# Binder design against ApaG

The target is the bacterial protein ApaG.

Target sequence: MNDRTRDDGGDYVLDIDVATRYLDEQSEPAQDRYVFAYTIRIRNDGRQPARLLGRHWRITDANGKVEEVVGDGVVGEQPWLWPGDDFTYTSGAVLGTSLGTMQGSYAMLADDGTRFRATIPAFTLAVPRTLH

Starting binder sequence: MVVIEFESGSPEEVIERAYEALEAMERGETVMFESPEEVARVLRAVLERRSEESAESRRLREFLDLLFRIFEEILDGDDDGKE

All structures and effects on binding described here came from computer prediction, and none was measured.

## The binder's helices

The first variant combined M25Y and L66Q. Binder Met25, in helix 1, lay against target Arg33 and Val94, and binder Leu66, in helix 3, also touched Arg33. Its predicted affinity came out behind that of the parent sequence, the best design so far. The tyrosine kept the methionine's partners, while the glutamine traded Arg33 packing for a hydrogen bond to the backbone of target Gln26, possibly a poor exchange.

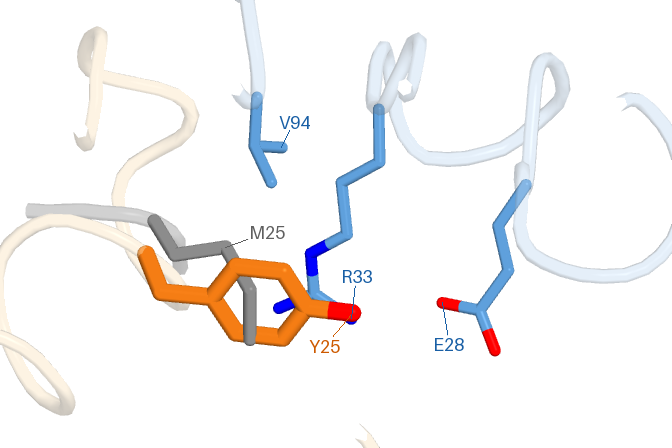
M25Y near target Glu28, Arg33 and Val94, with the old side chain gray, the new one orange and target residues blue. These views use one predicted model apiece and draw its polar contacts as dashes; the text goes by what most predictions agree on, which may be fewer bonds.

I70K and F71V both changed helix 3, where Ile70 packed against target Gln26 and Val35 and Phe71 had no regular partner on the target. The model suggested that the pair left affinity far lower than before. It could not place the binder with confidence. Lysine may have put a charge on a nonpolar contact, or the smaller valine may have loosened the binder's fold.

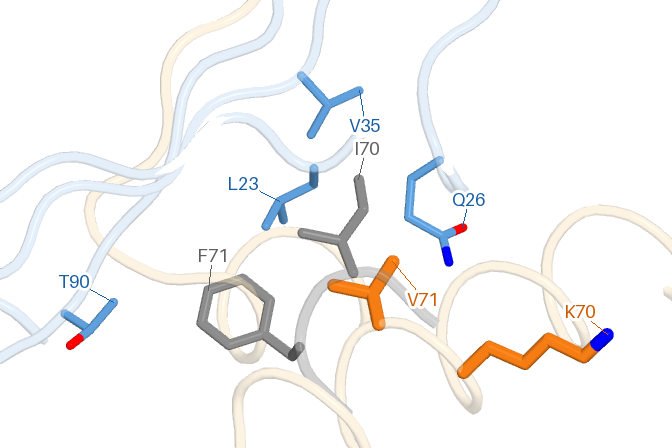
I70K and F71V, overlaid on the parent's pose, with target Leu23, Gln26, Val35 and Thr90.

## Strand 1 and the end of strand 2

E5L was paired with P36T. Binder Glu5 formed a salt bridge with target Arg55, while Pro36, just past strand 2, made no lasting target contact. The model expected binding to rise, and this variant became the parent sequence. Leu5 found no stable partner and Thr36 only grazed target Val75, so their own contacts did not explain the gain. Nearby, binder Val2 and Ile4 replaced Val3 against target Val69, suggesting that strand 1 had resettled.

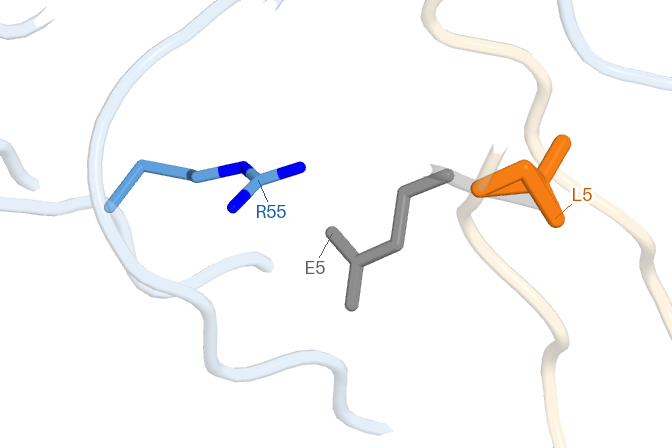
E5L beside target Arg55.

The next swaps were E7R and S35V. The binder's loop residue Glu7 rested on target Gly76, and its Ser35 brushed target Val75. With both introduced, predicted affinity fell. The arginine lost the Gly76 contact, the valine made a backbone hydrogen bond to target Thr90, and the pose shifted. The new bond apparently did not make up for the rearrangement.

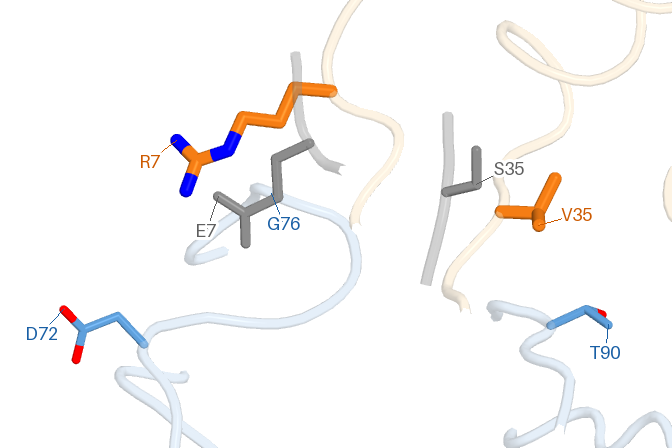
E7R and S35V with target Asp72, Gly76 and Thr90.

## Nonpolar side chains along the interface

M25F and I70Y put aromatic rings at binder Met25, which touched target Arg33 and Val94, and Ile70, which touched target Gln26 and Val35. In silico, this lowered affinity sharply. No reliable pose emerged. The rings may have been too bulky for the space between helices and target, though their effects could not be separated.

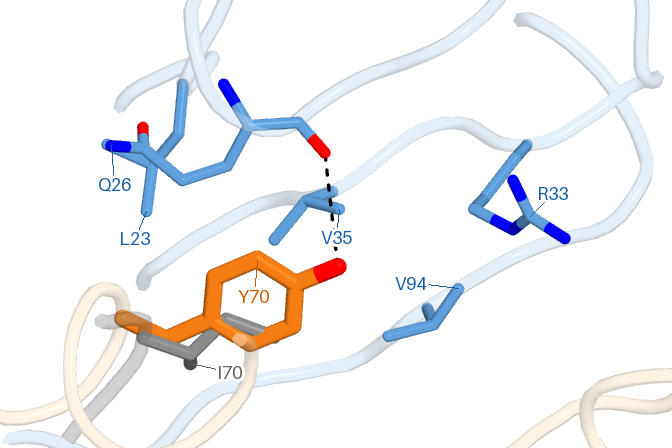
I70Y with target Leu23, Gln26, Arg33, Val35 and Val94.

M32F came with I74V. Binder Met32, on strand 2, sat among target Tyr38, Trp57, Ile59 and Met102, and binder Ile74 lay on target Thr90 and Ser91. The variant's computed affinity trailed the parent's. Phe32 gained target Ala93 but lost Ile59, and Val74 no longer reached Ser91. A rigid ring may have fitted the hydrophobic patch less well, or the shorter valine may have left a gap.

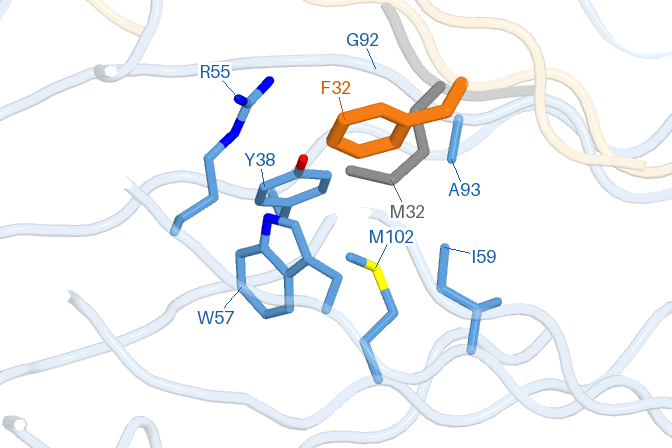
M32F among target Tyr38, Arg55, Trp57, Ile59, Gly92, Ala93 and Met102.

Another variant carried M1L, F33L and E72K. Binder Met1 grazed target Glu67, Phe33 packed on target Gly92 and Val94 with a backbone hydrogen bond to Gly92, and Glu72 made no consistent contact. The model suggested that affinity stayed about where it was, and the parent was retained. Leu33 kept the backbone bond but lost the packing, Leu1 settled on Glu67, Lys72 stayed clear, and binder Glu34 gained a hydrogen bond to target Ser91. The ring at 33 seemed dispensable, unless these gains masked its loss.

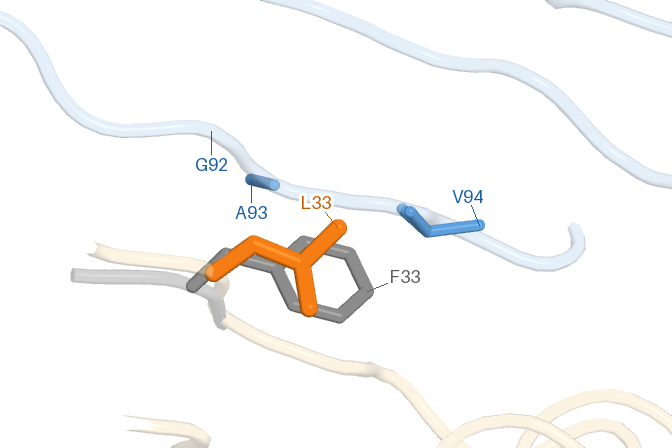
F33L with target Gly92, Ala93 and Val94.

V2T, F33Y and L66I followed. Binder Val2 touched target Glu67 and Val69, Phe33 lay along target Gly92 and Val94, and Leu66 met target Gln26 and Arg33. For these swaps, the model expected a large drop in binding. It gave no dependable pose, leaving the cause unclear. Added hydroxyls at nonpolar contacts and a beta-branched residue in a helix were both plausible costs.

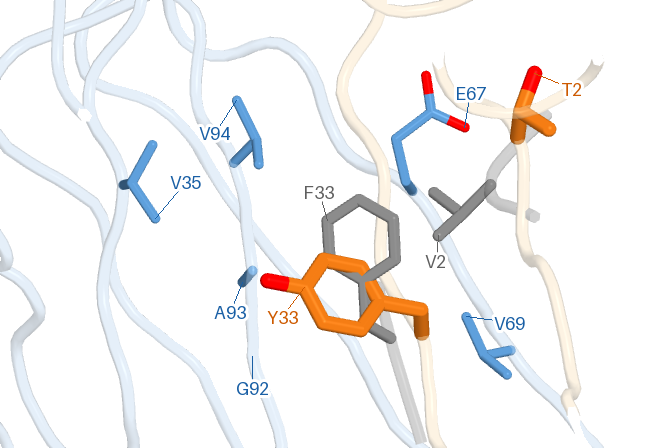
F33Y and V2T with target Val35, Glu67, Val69, Gly92, Ala93 and Val94.

## Strand pairing and the site at target Arg55

V31K was combined with R69Y. Binder Val31 paired its backbone with target Val94, and binder Arg69 lightly touched target Gln26. With these swaps, modelled affinity fell steeply. The binder had no well-defined position on the target. Backbone bonds need no particular side chain, but valine favors strand geometry, so lysine may have weakened the pairing. The tyrosine could equally have been responsible.

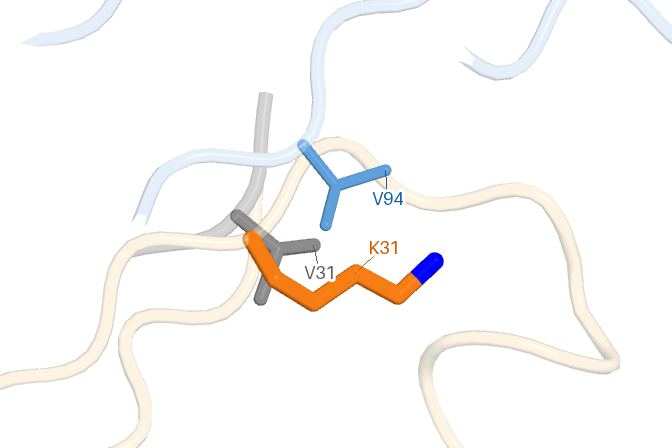
V31K beside target Val94.

V31L, E34S and R69I changed the same binder positions along with Glu34. That glutamate formed a salt bridge with target Arg55, hydrogen-bonded to the backbone of target Val75 and packed against that residue. In silico, the swaps greatly reduced affinity. Leu31 preserved the backbone pairing and added packing on target Val94, and Ile69 still grazed target Gln26. Ser34, however, only skimmed its surroundings, making the lost glutamate interactions the likeliest cause.

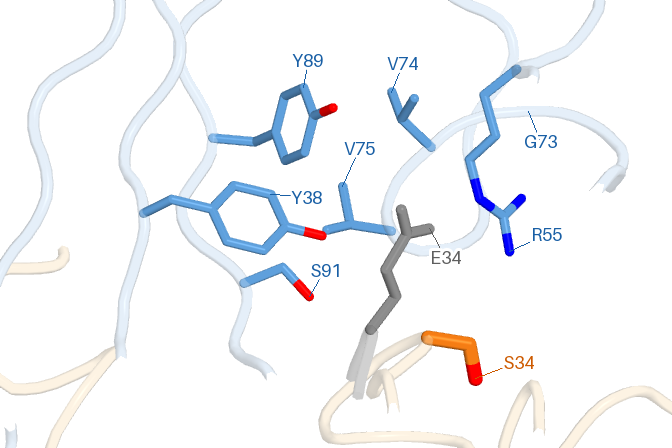
E34S with target Tyr38, Arg55, Gly73, Val74, Val75, Tyr89 and Ser91.

I4L and E34K altered binder Ile4, which lay on target Val69, and again Glu34, the partner of target Arg55 and Val75. The variant's predicted affinity came out far behind the parent's. Leu4 lost its contact, and Lys34 placed a positive charge near Arg55. Turning an attraction into a repulsion probably accounted for much of the drop.

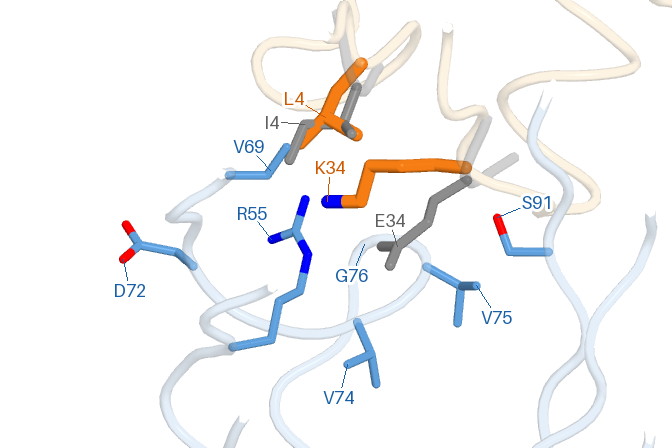
E34K and I4L with target Arg55, Val69, Asp72, Val74, Val75, Gly76 and Ser91.

I4L appeared again with R27Q and I74V. In the parent, Ile4 touched target Val69, Arg27 had no steady partner on the target, and Ile74 covered target Thr90 and Ser91. The model suggested that affinity ended up lower than before. Leu4 again left Val69, Val74 again lost Ser91, and Gln27 stayed out of contact. Thinner packing was a likely reason, and the milder loss here supported a cost for E34K in the previous variant.

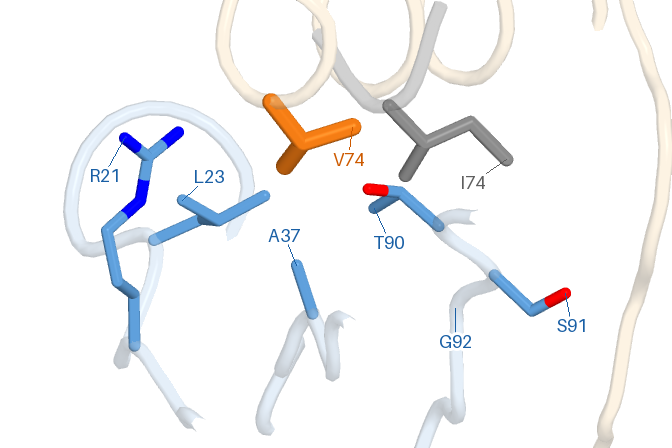
I74V with target Arg21, Leu23, Ala37, Thr90, Ser91 and Gly92.

E34Q, L66K and I74V were tried together. Binder Glu34 held target Arg55 and Val75, Leu66 packed on target Gln26 and Arg33, and Ile74 on target Thr90 and Ser91. The model expected binding to fall substantially. It settled on no trustworthy pose. Glutamine resembles glutamate in shape but cannot form the salt bridge, and a lysine near target Arg33 may have added repulsion.

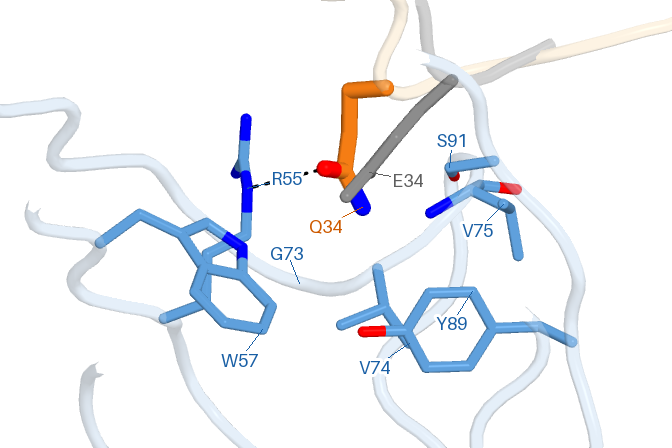
E34Q with target Arg55, Trp57, Gly73, Val74, Val75, Tyr89 and Ser91.

## The loops and their neighbors

E7R, E29W and T30F all lay in binder loops. Glu7 rested on target Gly76, Glu29 brushed target Lys65 and Val94, and Thr30 packed on target Leu95. With the swaps in place, computed affinity declined. Phe30 spread onto target Ile59, Asp61 and Glu67 while keeping Leu95, but Arg7 and Trp29 made only glancing contacts. The broader packing may have been outweighed by the loss of two negative charges near target Arg55 and Lys65.

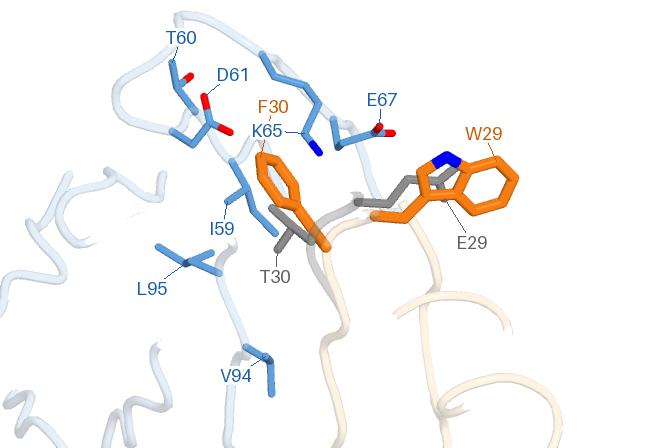
T30F and E29W with target Ile59, Thr60, Asp61, Lys65, Glu67, Val94 and Leu95.

F33L and E72K returned, this time with M25V. Binder Met25 touched target Arg33 and Val94, Phe33 lay on target Gly92 and Val94, and Glu72 had no regular target contact. In silico, the combination raised affinity, and it became the parent sequence. Val25 kept both partners, Leu33 kept its backbone bond to Gly92, and Lys72 remained free. Binder Met1 and Val3 took over target Val69 from Val2 and Ile4. Because F33L and E72K had been neutral alongside M1L, the comparison pointed to the compact valine at 25, although keeping Met1 may also have mattered.

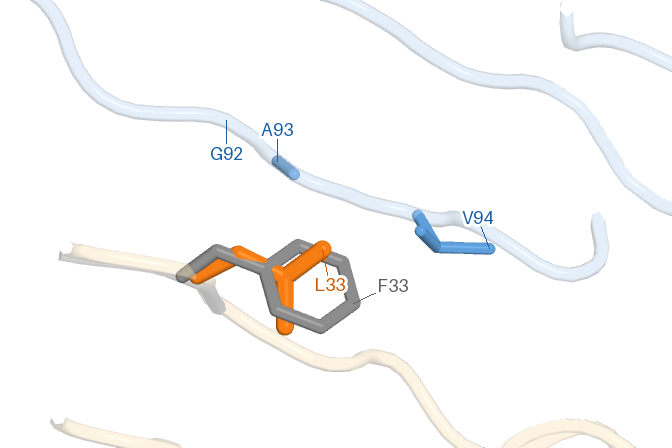
F33L against target Gly92, Ala93 and Val94.

M1F, L66A and I70T came next. Binder Met1 now packed on target Glu67 and Val69, with a backbone hydrogen bond to Glu67, while Leu66 and Ile70 together covered target Gln26, Arg33 and Val35. Set against the new parent, predicted affinity was far lower. The model could not dock the variant convincingly. Shrinking both helix residues probably removed much of their nonpolar surface, though the ring at position 1 could not be cleared of blame.

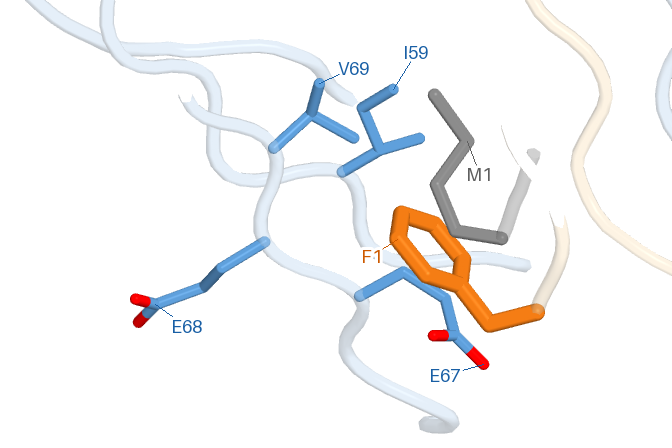
M1F, overlaid on the parent's pose, with target Ile59, Glu67, Glu68 and Val69.

L5E restored the original glutamate and was paired with G28S. Binder Leu5 only brushed target Arg55, as Gly28 did target Gly96. The model suggested weaker binding than before. Glu5 regained its salt bridge and Ser28 made faint contacts, while binder Met1 lost target Val69. Together with the earlier E5L variant, this implied that the salt bridge offered little, though losing a flexible loop glycine might also have been costly.

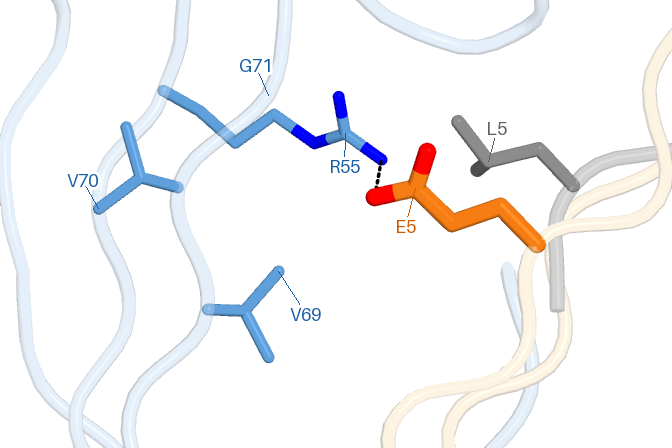
L5E with target Arg55, Val69, Val70 and Gly71.

## The patch around target Trp57

M32W was combined with E34M. Binder Met32 nestled among target Tyr38, Trp57, Ile59 and Met102, and Glu34 engaged target Arg55, Val75 and Ser91. The model expected binding to drop heavily. Trp32 gained target Ala93 but lost Tyr38 and Trp57, and Met34 made none of the glutamate's polar bonds. Binder Glu7 picked up a salt bridge to Arg55, apparently an inadequate substitute. An oversized ring and the missing charge may both have contributed.

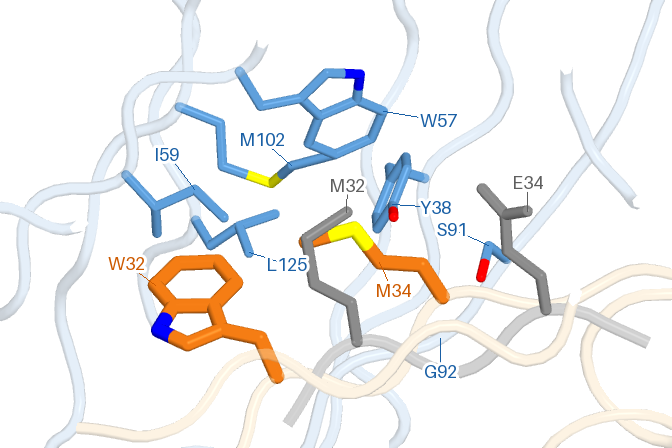
M32W and E34M with target Tyr38, Trp57, Ile59, Ser91, Gly92, Met102 and Leu125.

M32L changed the same methionine, with its contacts to target Tyr38, Trp57, Ile59 and Met102, while T36A changed a binder threonine that had no lasting target contact. With both introduced, predicted affinity rose, and the swaps were kept. Leu32 packed on target Trp57, Ala93 and Met102, Ala36 stayed clear, and binder Leu5 came to rest on target Val75 and Gly76. Leucine may have fitted the patch with less strain than a ring and less flexibility than methionine, but its effect was not separated from that of T36A.

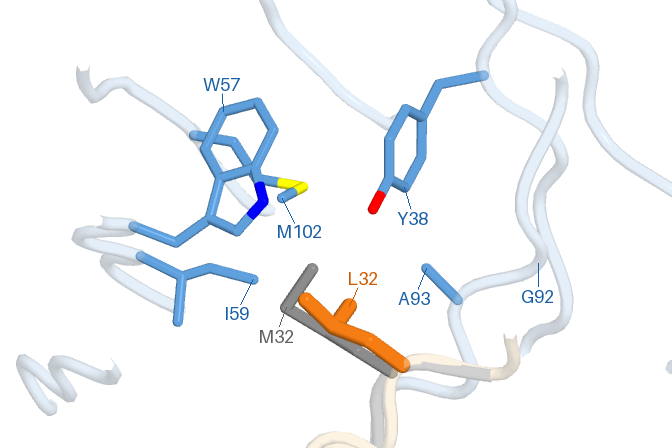
M32L among target Tyr38, Trp57, Ile59, Gly92, Ala93 and Met102.

## What ApaG wants from a binder

That last variant was the best overall, with a confidently modelled interface and predicted binding far better than at the start. Its net changes were E5L, M25V, M32L, F33L, P36A and E72K.

Final binder sequence: MVVILFESGSPEEVIERAYEALEAVERGETVLLESAEEVARVLRAVLERRSEESAESRRLREFLDLLFRIFKEILDGDDDGKE

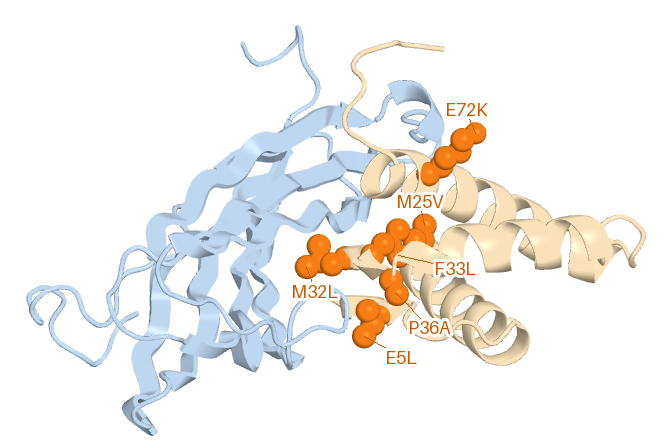
The final complex, with the target pale blue, the binder pale orange and side chains that differ from the start shown as orange spheres.

The predictions favored a binder strand paired with target Gly92 and Val94, through the backbones of binder positions 33 and 31. Leucine sufficed at 33, and valine was the safest choice at 31. Between them, position 32 did best with a medium-sized aliphatic side chain facing target Trp57, Ala93 and Met102. Position 34 appeared to need glutamate for target Arg55 and the Val75 backbone, since every variant replacing it was predicted to bind far more weakly.

On one flank, the predictions favored keeping binder Leu66, Ile70 and Ile74 against target Gln26, Arg33, Val35, Thr90 and Ser91, with a compact valine at 25 beside target Val94. On the other, they favored nonpolar residues, with binder Met1 and Val3 on target Val69 and Leu5 on target Val75 and Gly76.

They argued against aromatic rings at binder positions 25, 32 and 70, lysine at 31, 34, 66 or 70, arginine at 7, and shortening the helix 3 contacts. An extra salt bridge or broader packing did not reliably improve predicted binding. Because every swap came with at least one other, these preferences remained inferences from combinations.